# Reading a PhoU Surface: Which Binder Side Chains Does It Favor?

How do you hold on to a surface that is greasy at one end and crowded with positive charge at the other? The target here is PhoU, a phosphate transport system accessory protein from Candidatus Izimaplasma, and the site runs along its helices. Part of it is oily and aromatic, and asks for nonpolar partners. Further along, arginines, lysines and histidine sit among a few acids, so a binder's charges can help or clash.

The binder is a 66-residue minibinder. Edits are tried on it in turn, each time on the best design so far, called the baseline. No lab measurement stands behind any of this: structures and outcomes alike are computed, and each effect is called from a structure prediction model's own judgment of the interface.

Target sequence: MTNRKHFVDELNDLNNKVILMGEQVYNSYVKLISVCKAKDMDLAQQIMEQDKLINELEVSINVDAYLLIAKQCPVASDLRRIITALKISNELERIADYTVNIAKYFVKTRNNDQQFLDRIVTLASFVMEMLEGIMEAFEREDVALALKVNDADEELDEEYETYVVDLMKIAKTASDEETEVAMRALLALKQIERAGDHVTNIAENIVYLVNGKRVELN

Starting binder sequence: MRESAPEQFFRRAASKFNPEQAELFNEYMDYLEDRRKNRKARDDDDEFLFALFDDDDFDDLRRRRR

Co-folded model of the target and the binder:
């Protein structure tokens, strides 16, 4: 095996770990939906356990990337690929963090209001669609597919804004206590809406990887 | 300083970079600093929500271990 072929194999292994990390983050959102559909807030503990695996995989990706750089002294084009993997893993960790925030909210409040749970499912489903698309775009280096993530993020943002409008209507006639419960639920939903920004950051990194130029998609 | 051990290793390796490699390194270090600032700002904004959580759960959100 030539030295170049060995390096390419190691780079592919690094990228495969990033794809696996994306799959694990997607699974955290699957678990989030499962908690909502079962109304079993004790299942939220599985999200916290999944997060530990995600964090271990991020550490492994970082270690592999830094060793590859140090031992192979890659030329700039290969260094860009390694740095892109590091950036994407950082964004994926943030996307997973928001499921942990929701899991903590479930354990603490045990909020089982059907409308609230349906809204979690709706927003989480947008993030899952975005994650699936963006990880495929990363694997294939497909800029057009990466840019479609912006359309899905706009839909996620629009959906969340309808919840803000609904709170404003409720606040006109609701008690102070009812308004506070609704505000806390809205802040919990905001966690999922924020995940969309991090998926668009991944899209920017894929465009940078392929084109060599940064773009801003927000 | 809050650089992880992998980041410190990367910084040391970067001492041998040519100008093009150094530009990529500096861009990545700027990216990491921006991520730290954004994480801090969002944690501060979320304080009202996280006041319902215990301290151990809040430490997990910060992702101290790599």
């Amino acid at each position: 095996m030539t030295n170049r072929k060995h390096f390419v194999d190691e780079l592919n292994d690094l990228n495969n770990k990033v794809i696996l990390m994306g799959e694990q983050v997607y699974n955290s959102y699957v678990k989030l939906i499962s908690v909502c559909k079962a109304k079993d807030m004790d299942l939220a503990q599985q999200i916290m356990e999944q997060d530990k695996l995600i964090n271990e995989l991020e550490v492994s990706i970082n270690v592999d990337a830094y060793l590859l750089i140090a031992k192979q002294c890659p030329v700039a084009s290969d260094l860009r690929r390694i740095i892109t993997a590091l950036k994407i893993s950082n964004e994926l960790e943030r996307i997973a963090d928001y499921t942990v925030n929701i899991a903590k909210y479930f354990v603490k409040t045990r909020n089982n209001d059907q409308q609230f749970l349906d809204r979690i499912v709706t927003l989480a489903s947008f993030v899952m669609e975005m994650l699936e698309g963006i990880m495929e775009a990363f694997e294939r280096e497909d800029v057009a597919l990466a840019l479609k993530v912006n359309d899905a993020d706009e839909e996620l943002d629009e959906e969340y804004e309808t919840y803000v409008v609904d709170l404003m209507k409720i606040a006109k006639t609701a008690s102070d206590e009812e308004t506070e419960v609704a505000m806390r639920a809205l802040l919990a939903l905001k966690q999922i809406e924020r995940a969309g920004d991090h998926v668009t950051n991944i899209a920017e990194n894929i465009v940078y990887l392929v084109n060599g130029k940064r773009v801003e998609l927000n | 300083m809050r650089e992880s051990a992998p980041e410190q290793f990367f910084r040391r390796a970067a001492s041998k970079f040519n100008p093009e490699q150094a530009e990529l390194f500096n861009e990545y270090m700027d990216y990491l600093e921006d991520r730290r600032k954004n994480r801090k700002a969002r944690d501060d904004d979320d304080e009202f929500l996280f006041a319902l959580f215990d301290d151990d759960d809040f430490d997990d959100l910060r992702r101290r271990r790599r």

On the target, Tyr66, Leu67, Ile69, Ala70 and Leu79 belong to the greasy end, while Arg94, Arg184 and Arg194 supply much of the positive charge. Glu91 and Glu180 are acids in the same site.

## P6R

Problem: Pro6 sits in the binder's first helix. The edit swaps this small, nonpolar residue for a long, positively charged arginine. Does the interface gain a useful arm?

Solution: The P6R mutant is expected to be a weaker binder, and the baseline stays as it is. In the baseline, Pro6 packs against the target's Tyr66. With arginine, the model settles on no reliable pose, so no new contacts can be read. A likely reason is that a charged side chain suits this aromatic neighbor less well than a nonpolar one.

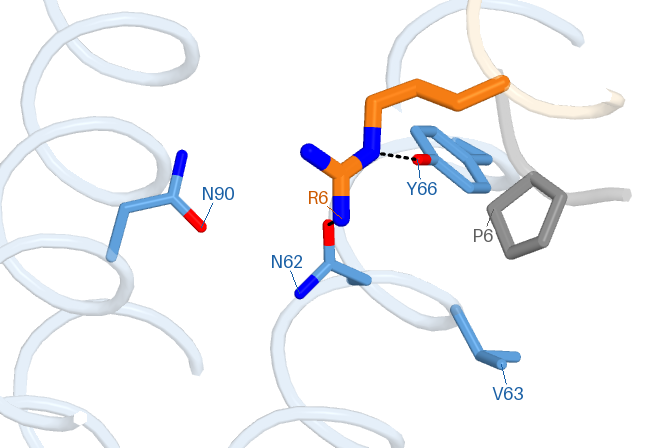
P6R in close-up, with the old side chain in gray, the new one in orange, and target residues including Tyr66, Val63 and Asn62 in blue. In every panel, a dashed line is a polar contact in that particular model; the description keeps to bonds found in a majority of the models.

## Y31K

Problem: Tyr31 lies in the middle of the binder's second helix. Lysine is also long and can also hydrogen-bond, but it trades an aromatic ring for a positive charge. Is that a fair exchange?

Solution: No: the edit is expected to hurt badly, and the baseline is kept. Tyr31 packs on the target's Lys87, Asn90 and Glu91, and hydrogen-bonds to both Glu91 and the backbone of Lys87. The lysine mutant has no dependable pose. Losing the ring, and its broad packing surface, probably matters here.

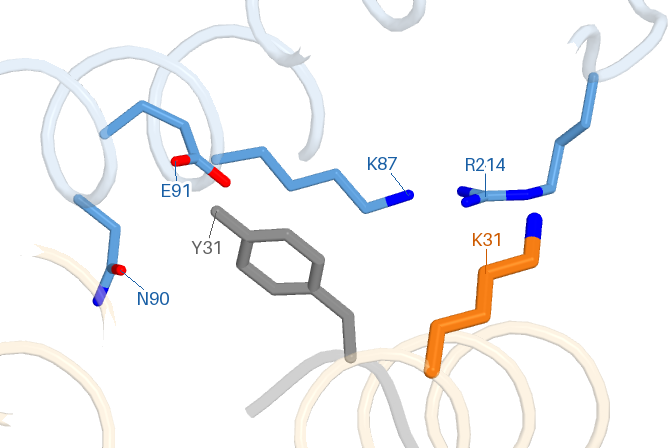
Y31K, with the mutant laid onto the earlier design's pose, near target residues Lys87, Asn90 and Glu91.

## F25L

Problem: Phe25 is also in the second helix. Leucine keeps the greasy character but is smaller and not aromatic. Does the lost bulk matter?

Solution: Predicted binding hardly changes, so the baseline stands. Phe25 only grazes the target's Ile83, whereas Leu25 packs on Leu79. Elsewhere, the binder's Phe17, Leu24 and Phe53 each lose one contact, with Leu79, Arg80 and Lys108 respectively. One nonpolar side chain seems able to stand in for another here.

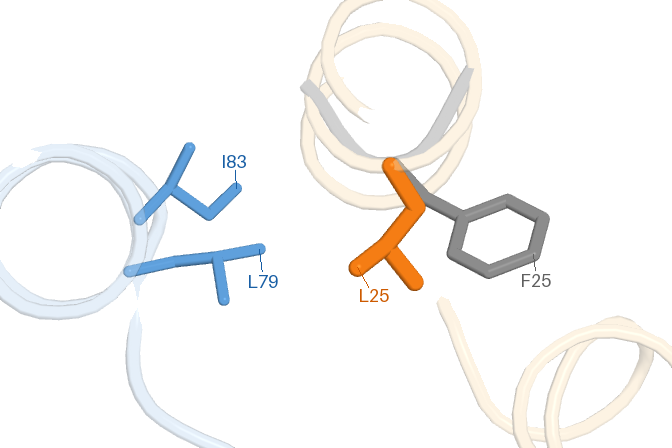
F25L beside target residues Leu79 and Ile83.

## R35M

Problem: Arg35 sits one helical turn beyond Tyr31. Methionine is flexible and uncharged, so the edit gives up any salt bridge. Would you accept that?

Solution: The modelled interface improves greatly, and R35M is carried into the new baseline. Arg35 does make a salt bridge with the target's Glu91, and it is lost. In return, Met35 packs on Glu91, Arg94 and His198, and its backbone hydrogen-bonds to Arg94. The binder's Asn38 gains a hydrogen bond to Arg94, and Phe48 packs on Glu180. Plausibly, an uncharged side chain sits more easily beside Arg94 than a second arginine.

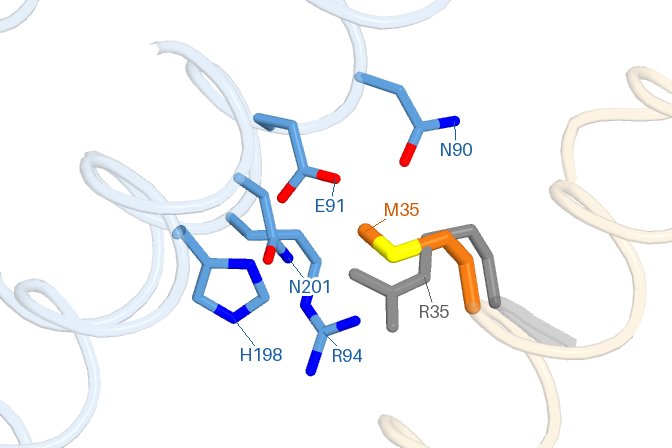
R35M among target residues Glu91, Arg94 and His198.

## R42E

Problem: Arg42 lies further along the second helix. Glutamate reverses its charge. Is positive or negative the better choice at this end of the site?

Solution: The mutant is more likely to bind, by the model, and becomes the baseline. Arg42 has a salt bridge with the target's Asp197 and hydrogen bonds to Tyr98 and His198, but it also lies near two like charges, Arg94 and Arg194. Glu42 forms a salt bridge with Arg94, keeps the bond to Tyr98, and packs on Tyr98 and Arg194. Leu49 and Phe58 of the binder gain packing on Tyr105 and Lys104, while Met35 loses its backbone bond to Arg94. Turning repulsion into attraction is the likely benefit.

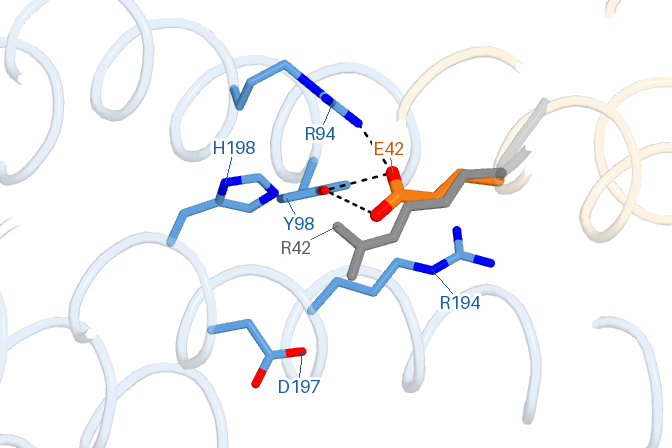
R42E facing target residues Arg94, Tyr98 and Arg194.

## S15A/Y31F/N38Q

Problem: Three edits arrive together. Ser15, in the first helix, becomes alanine; Tyr31 loses only its hydroxyl; Asn38 becomes the slightly longer glutamine. Do these small changes add up?

Solution: Predicted binding stays about level, and the baseline is unchanged. Residue 15 has no steady target contact in either form. Phe31 keeps the packing on the target's Lys87, Asn90 and Glu91 but drops both hydrogen bonds. Asn38's bond to Arg94 goes too, leaving Gln38 just brushing His198, and Phe48 no longer packs on Met183. Since the edits come as a set, their separate effects can't be told apart.

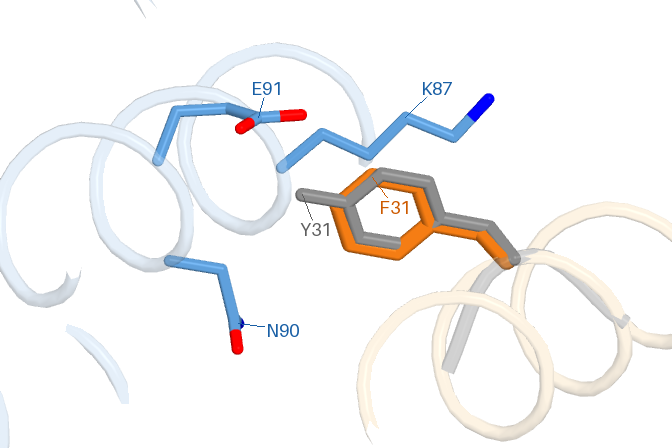
Y31F from this set, with target residues Lys87, Asn90 and Glu91.

## D54N

Problem: Asp54 sits in a loop after the second helix. Asparagine is nearly the same size but uncharged. Does removing the charge register?

Solution: Barely, if at all: the model rates the two designs alike, and the baseline holds. Neither side chain has a steady contact with the target, which fits a quiet result. The one listed loss is elsewhere, where Met35 stops packing on Asn90.

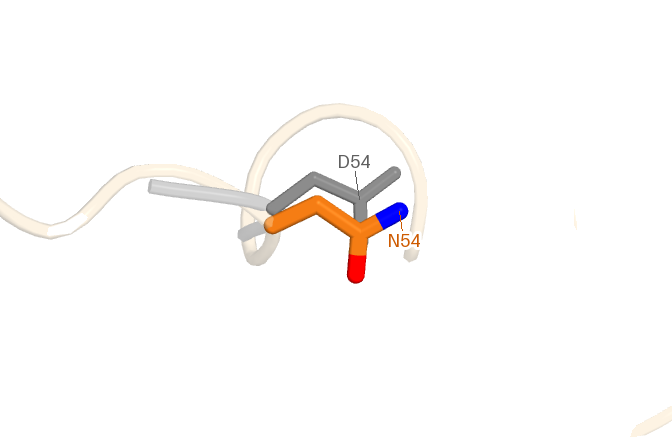
D54N in its loop, with no target residue close enough to be drawn.

## R2P/F9Q/R39K

Problem: Here Arg2, in the loop at the start of the chain, becomes proline; Phe9, in the first helix, becomes polar glutamine; and Arg39, in the second helix, becomes lysine, keeping its charge. What would you expect from the set?

Solution: Predicted binding is stronger, and all three edits enter the baseline. The contacts don't readily explain why. Residue 2 touches nothing steadily before or after. Phe9 packs on the target's Tyr66 and Ala70, while Gln9 only skims Leu67 and Ala70. Arg39 gives up salt bridges with Glu93 and Asp97, and Lys39 simply packs on Arg94. Met35 regains its backbone hydrogen bond to Arg94. No single edit can claim the gain.

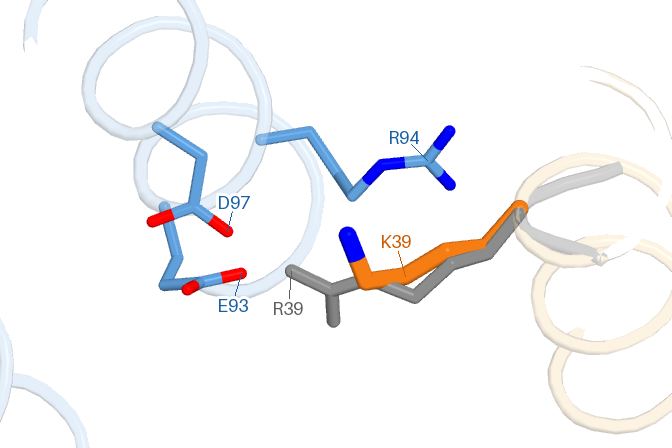
R39K from this set, near target residues Glu93, Arg94 and Asp97.

## D54N on the newer baseline

Problem: The surroundings have changed, so the same loop edit is put to the model again. Does Asp54 matter now?

Solution: The computed result is again close to neutral, and the baseline keeps its aspartate. Asp54 now comes only marginally near the target's Lys108, and Asn54 has no steady contact. So faint a touch probably contributes little, even between opposite charges.

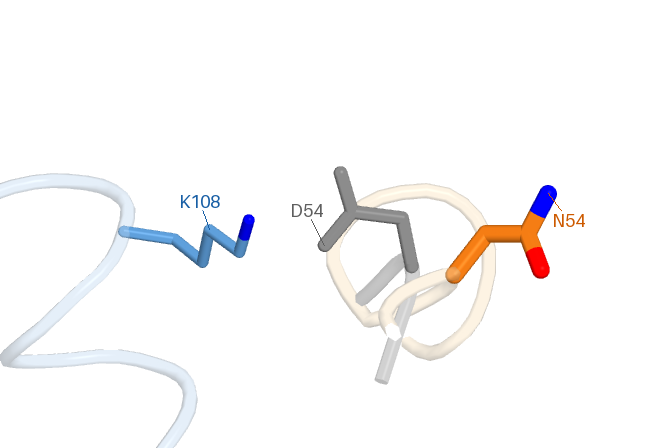
D54N near target residue Lys108.

## Q21L

Problem: Gln21 is near the start of the second helix, toward the greasy end of the site. Would nonpolar leucine, of similar size, fit better?

Solution: This mutant is much less likely to bind, by the model, and the baseline remains. Gln21 packs on the target's Leu79 and also hydrogen-bonds to the backbone of Pro74. The leucine version gives no trustworthy pose. Leucine's side chain cannot make that hydrogen bond, which is the probable cost.

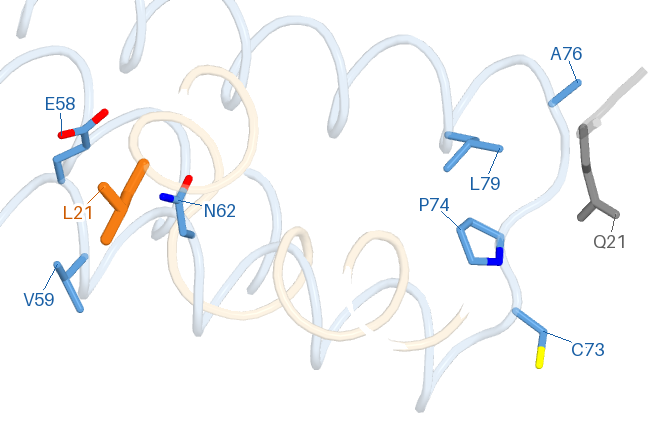
Q21L, with the mutant laid onto the earlier design's pose, near target residues Pro74 and Leu79.

## P19G

Problem: Pro19 opens the second helix. Glycine removes its rigid ring and leaves a far more flexible residue. Does the helix start need proline?

Solution: The model sees little difference, so the baseline carries on. Neither residue has a steady target contact. Around them, Leu24 gains packing on the target's Tyr208 and Phe17 loses it on Ile69, a small reshuffle that fits an even result.

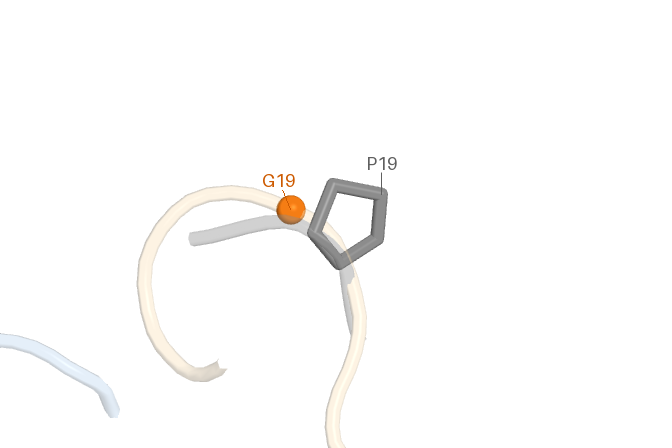
P19G at the start of the second helix, with no target residue close enough to be drawn.

## Y31F

Problem: Now the tyrosine-to-phenylalanine edit stands alone. How much is the hydroxyl of Tyr31 worth?

Solution: Very little, as far as the prediction can tell, and the baseline keeps tyrosine. Phe31 loses the hydrogen bonds to Glu91 and to the backbone of Lys87, yet packs on the same target trio, Lys87, Asn90 and Glu91. The shared aromatic ring probably does most of the work.

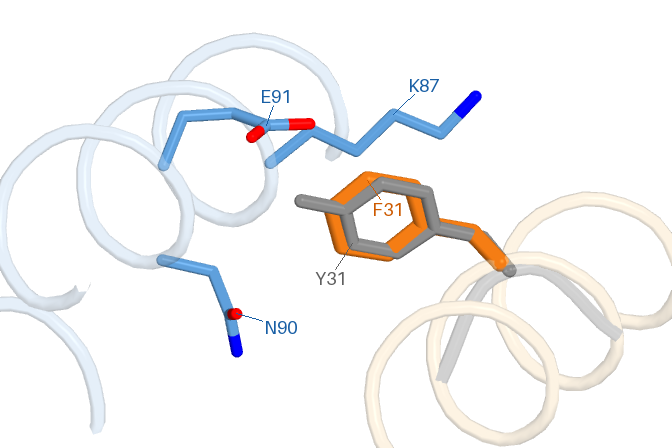
Y31F as a single edit, beside target residues Lys87, Asn90 and Glu91.

## F53G

Problem: Phe53 is in the loop after the second helix. Glycine removes its whole side chain. Is a large aromatic group missed here?

Solution: Apparently not: predicted binding is nearly the same, and the baseline is retained. Phe53 packs on the target's Lys104 and Tyr105, and Gly53 scarcely meets Lys108. Leu52 also loses Tyr105. Against that, Glu42 gains a salt bridge with Arg194 and Leu49 packs on Ala188, gains that may offset the losses.

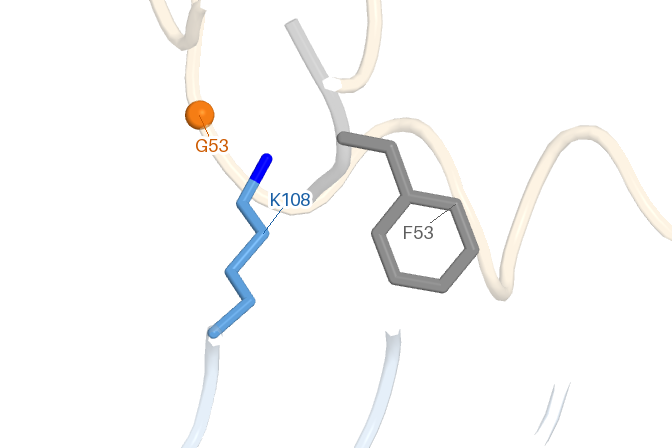
F53G near target residue Lys108, with the old binder laid onto the new pose.

## P6R/Y31F/D45T

Problem: Arginine returns at position 6, joined by Y31F and by D45T, which replaces an acid in the second helix with a neutral, polar residue. How does the trio fare?

Solution: The modelled interface deteriorates, and the baseline is untouched. Pro6 packs on the target's Val63, Tyr66 and Leu67; Arg6 packs on Asn62 and Tyr66 and hydrogen-bonds to Asn62. Phe31 keeps its packing without the hydrogen bonds. Asp45 lies at the fringe of Leu187 and Arg194, and Thr45 only near Arg194. Glu7 loses Tyr66, and Met35 its backbone bond to Arg94. Y31F alone is neutral, so suspicion falls on the other two edits, though this set cannot separate them.

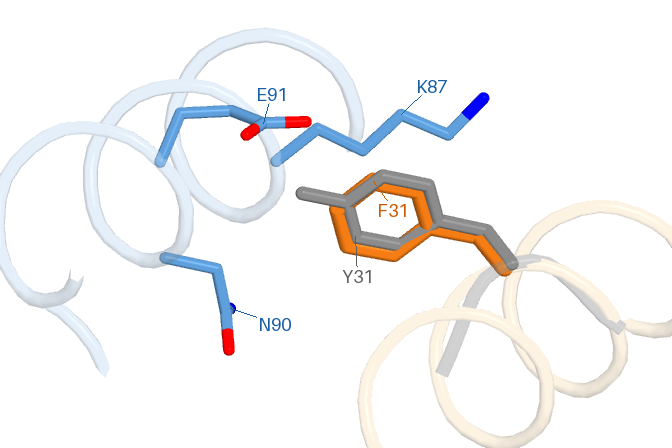
Y31F from this set, with target residues Lys87, Asn90 and Glu91.

## F10W/F50L/D57A

Problem: Phe10, in the first helix, becomes the larger tryptophan; Phe50, in the second, becomes leucine; and Asp57, in the third, becomes alanine. Does more aromatic surface at position 10 pay off?

Solution: Not in this company: the mutant is expected to be a weaker binder, and the baseline stays. Trp10 packs on the same target residues as Phe10, Tyr66 and Ile69. Leu50 trades Asn101 for Leu187, and residue 57 has no steady contact either way. The whole pose shifts: Asp46 and Phe53 gain packing, while Pro6, Ala13 and Phe48 each lose some. Which edit is responsible stays open.

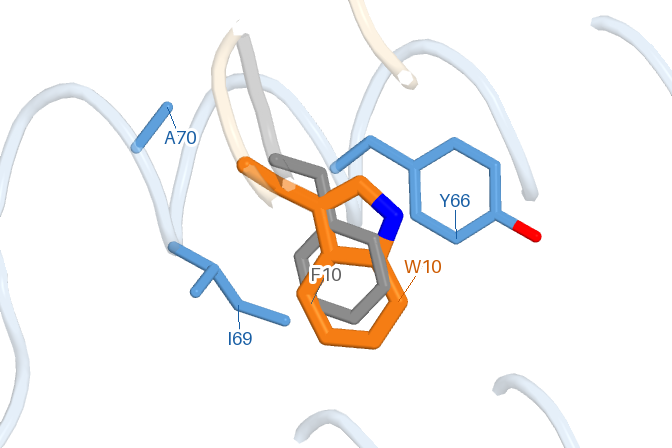
F10W from this set, near target residues Tyr66, Ile69 and Ala70.

## The best design

The overall best is the baseline that carries R35M, R42E and R2P/F9Q/R39K. It is expected to be a far stronger binder than the starting design, with a confidently modelled interface.

Final binder sequence: MPESAPEQQFRRAASKFNPEQAELFNEYMDYLEDMRKNKKAEDDDDEFLFALFDDDDFDDLRRRRR

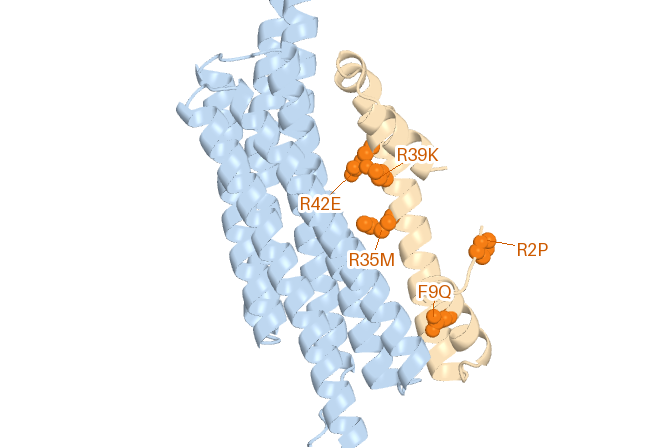
The whole final complex, with the target in pale blue, the binder in pale orange, and the side chains that differ from the start as orange spheres.

## What this target wants from a binder

At the greasy end, the predictions favor a small nonpolar residue at position 6, against the target's Tyr66. Arginine there does worse alone, and again within a set. Position 21 favors glutamine, which can reach the backbone of Pro74 while packing on Leu79; greasy leucine is a poor substitute.

In the middle, position 31 wants an aromatic ring over Lys87, Asn90 and Glu91. Tyrosine and phenylalanine serve about equally, and lysine is strongly disfavored. Position 35 favors flexible, uncharged methionine over arginine, the largest single gain seen.

Near Arg94 and Arg194, the predictions favor an acid at position 42 and advise against arginine there. Lysine at 39 and glutamine at 9 belong to a favorable set, but their own worth is unproven, as is the harm of tryptophan at 10 or leucine at 50.

Positions 19, 25, 53 and 54 tolerate the changes tried, so they look like poor places to seek large gains. The broader lesson is to match each side chain to its neighbors: a ring where it can pack, a polar group where a backbone is waiting, and no added positive charge beside the target's arginines.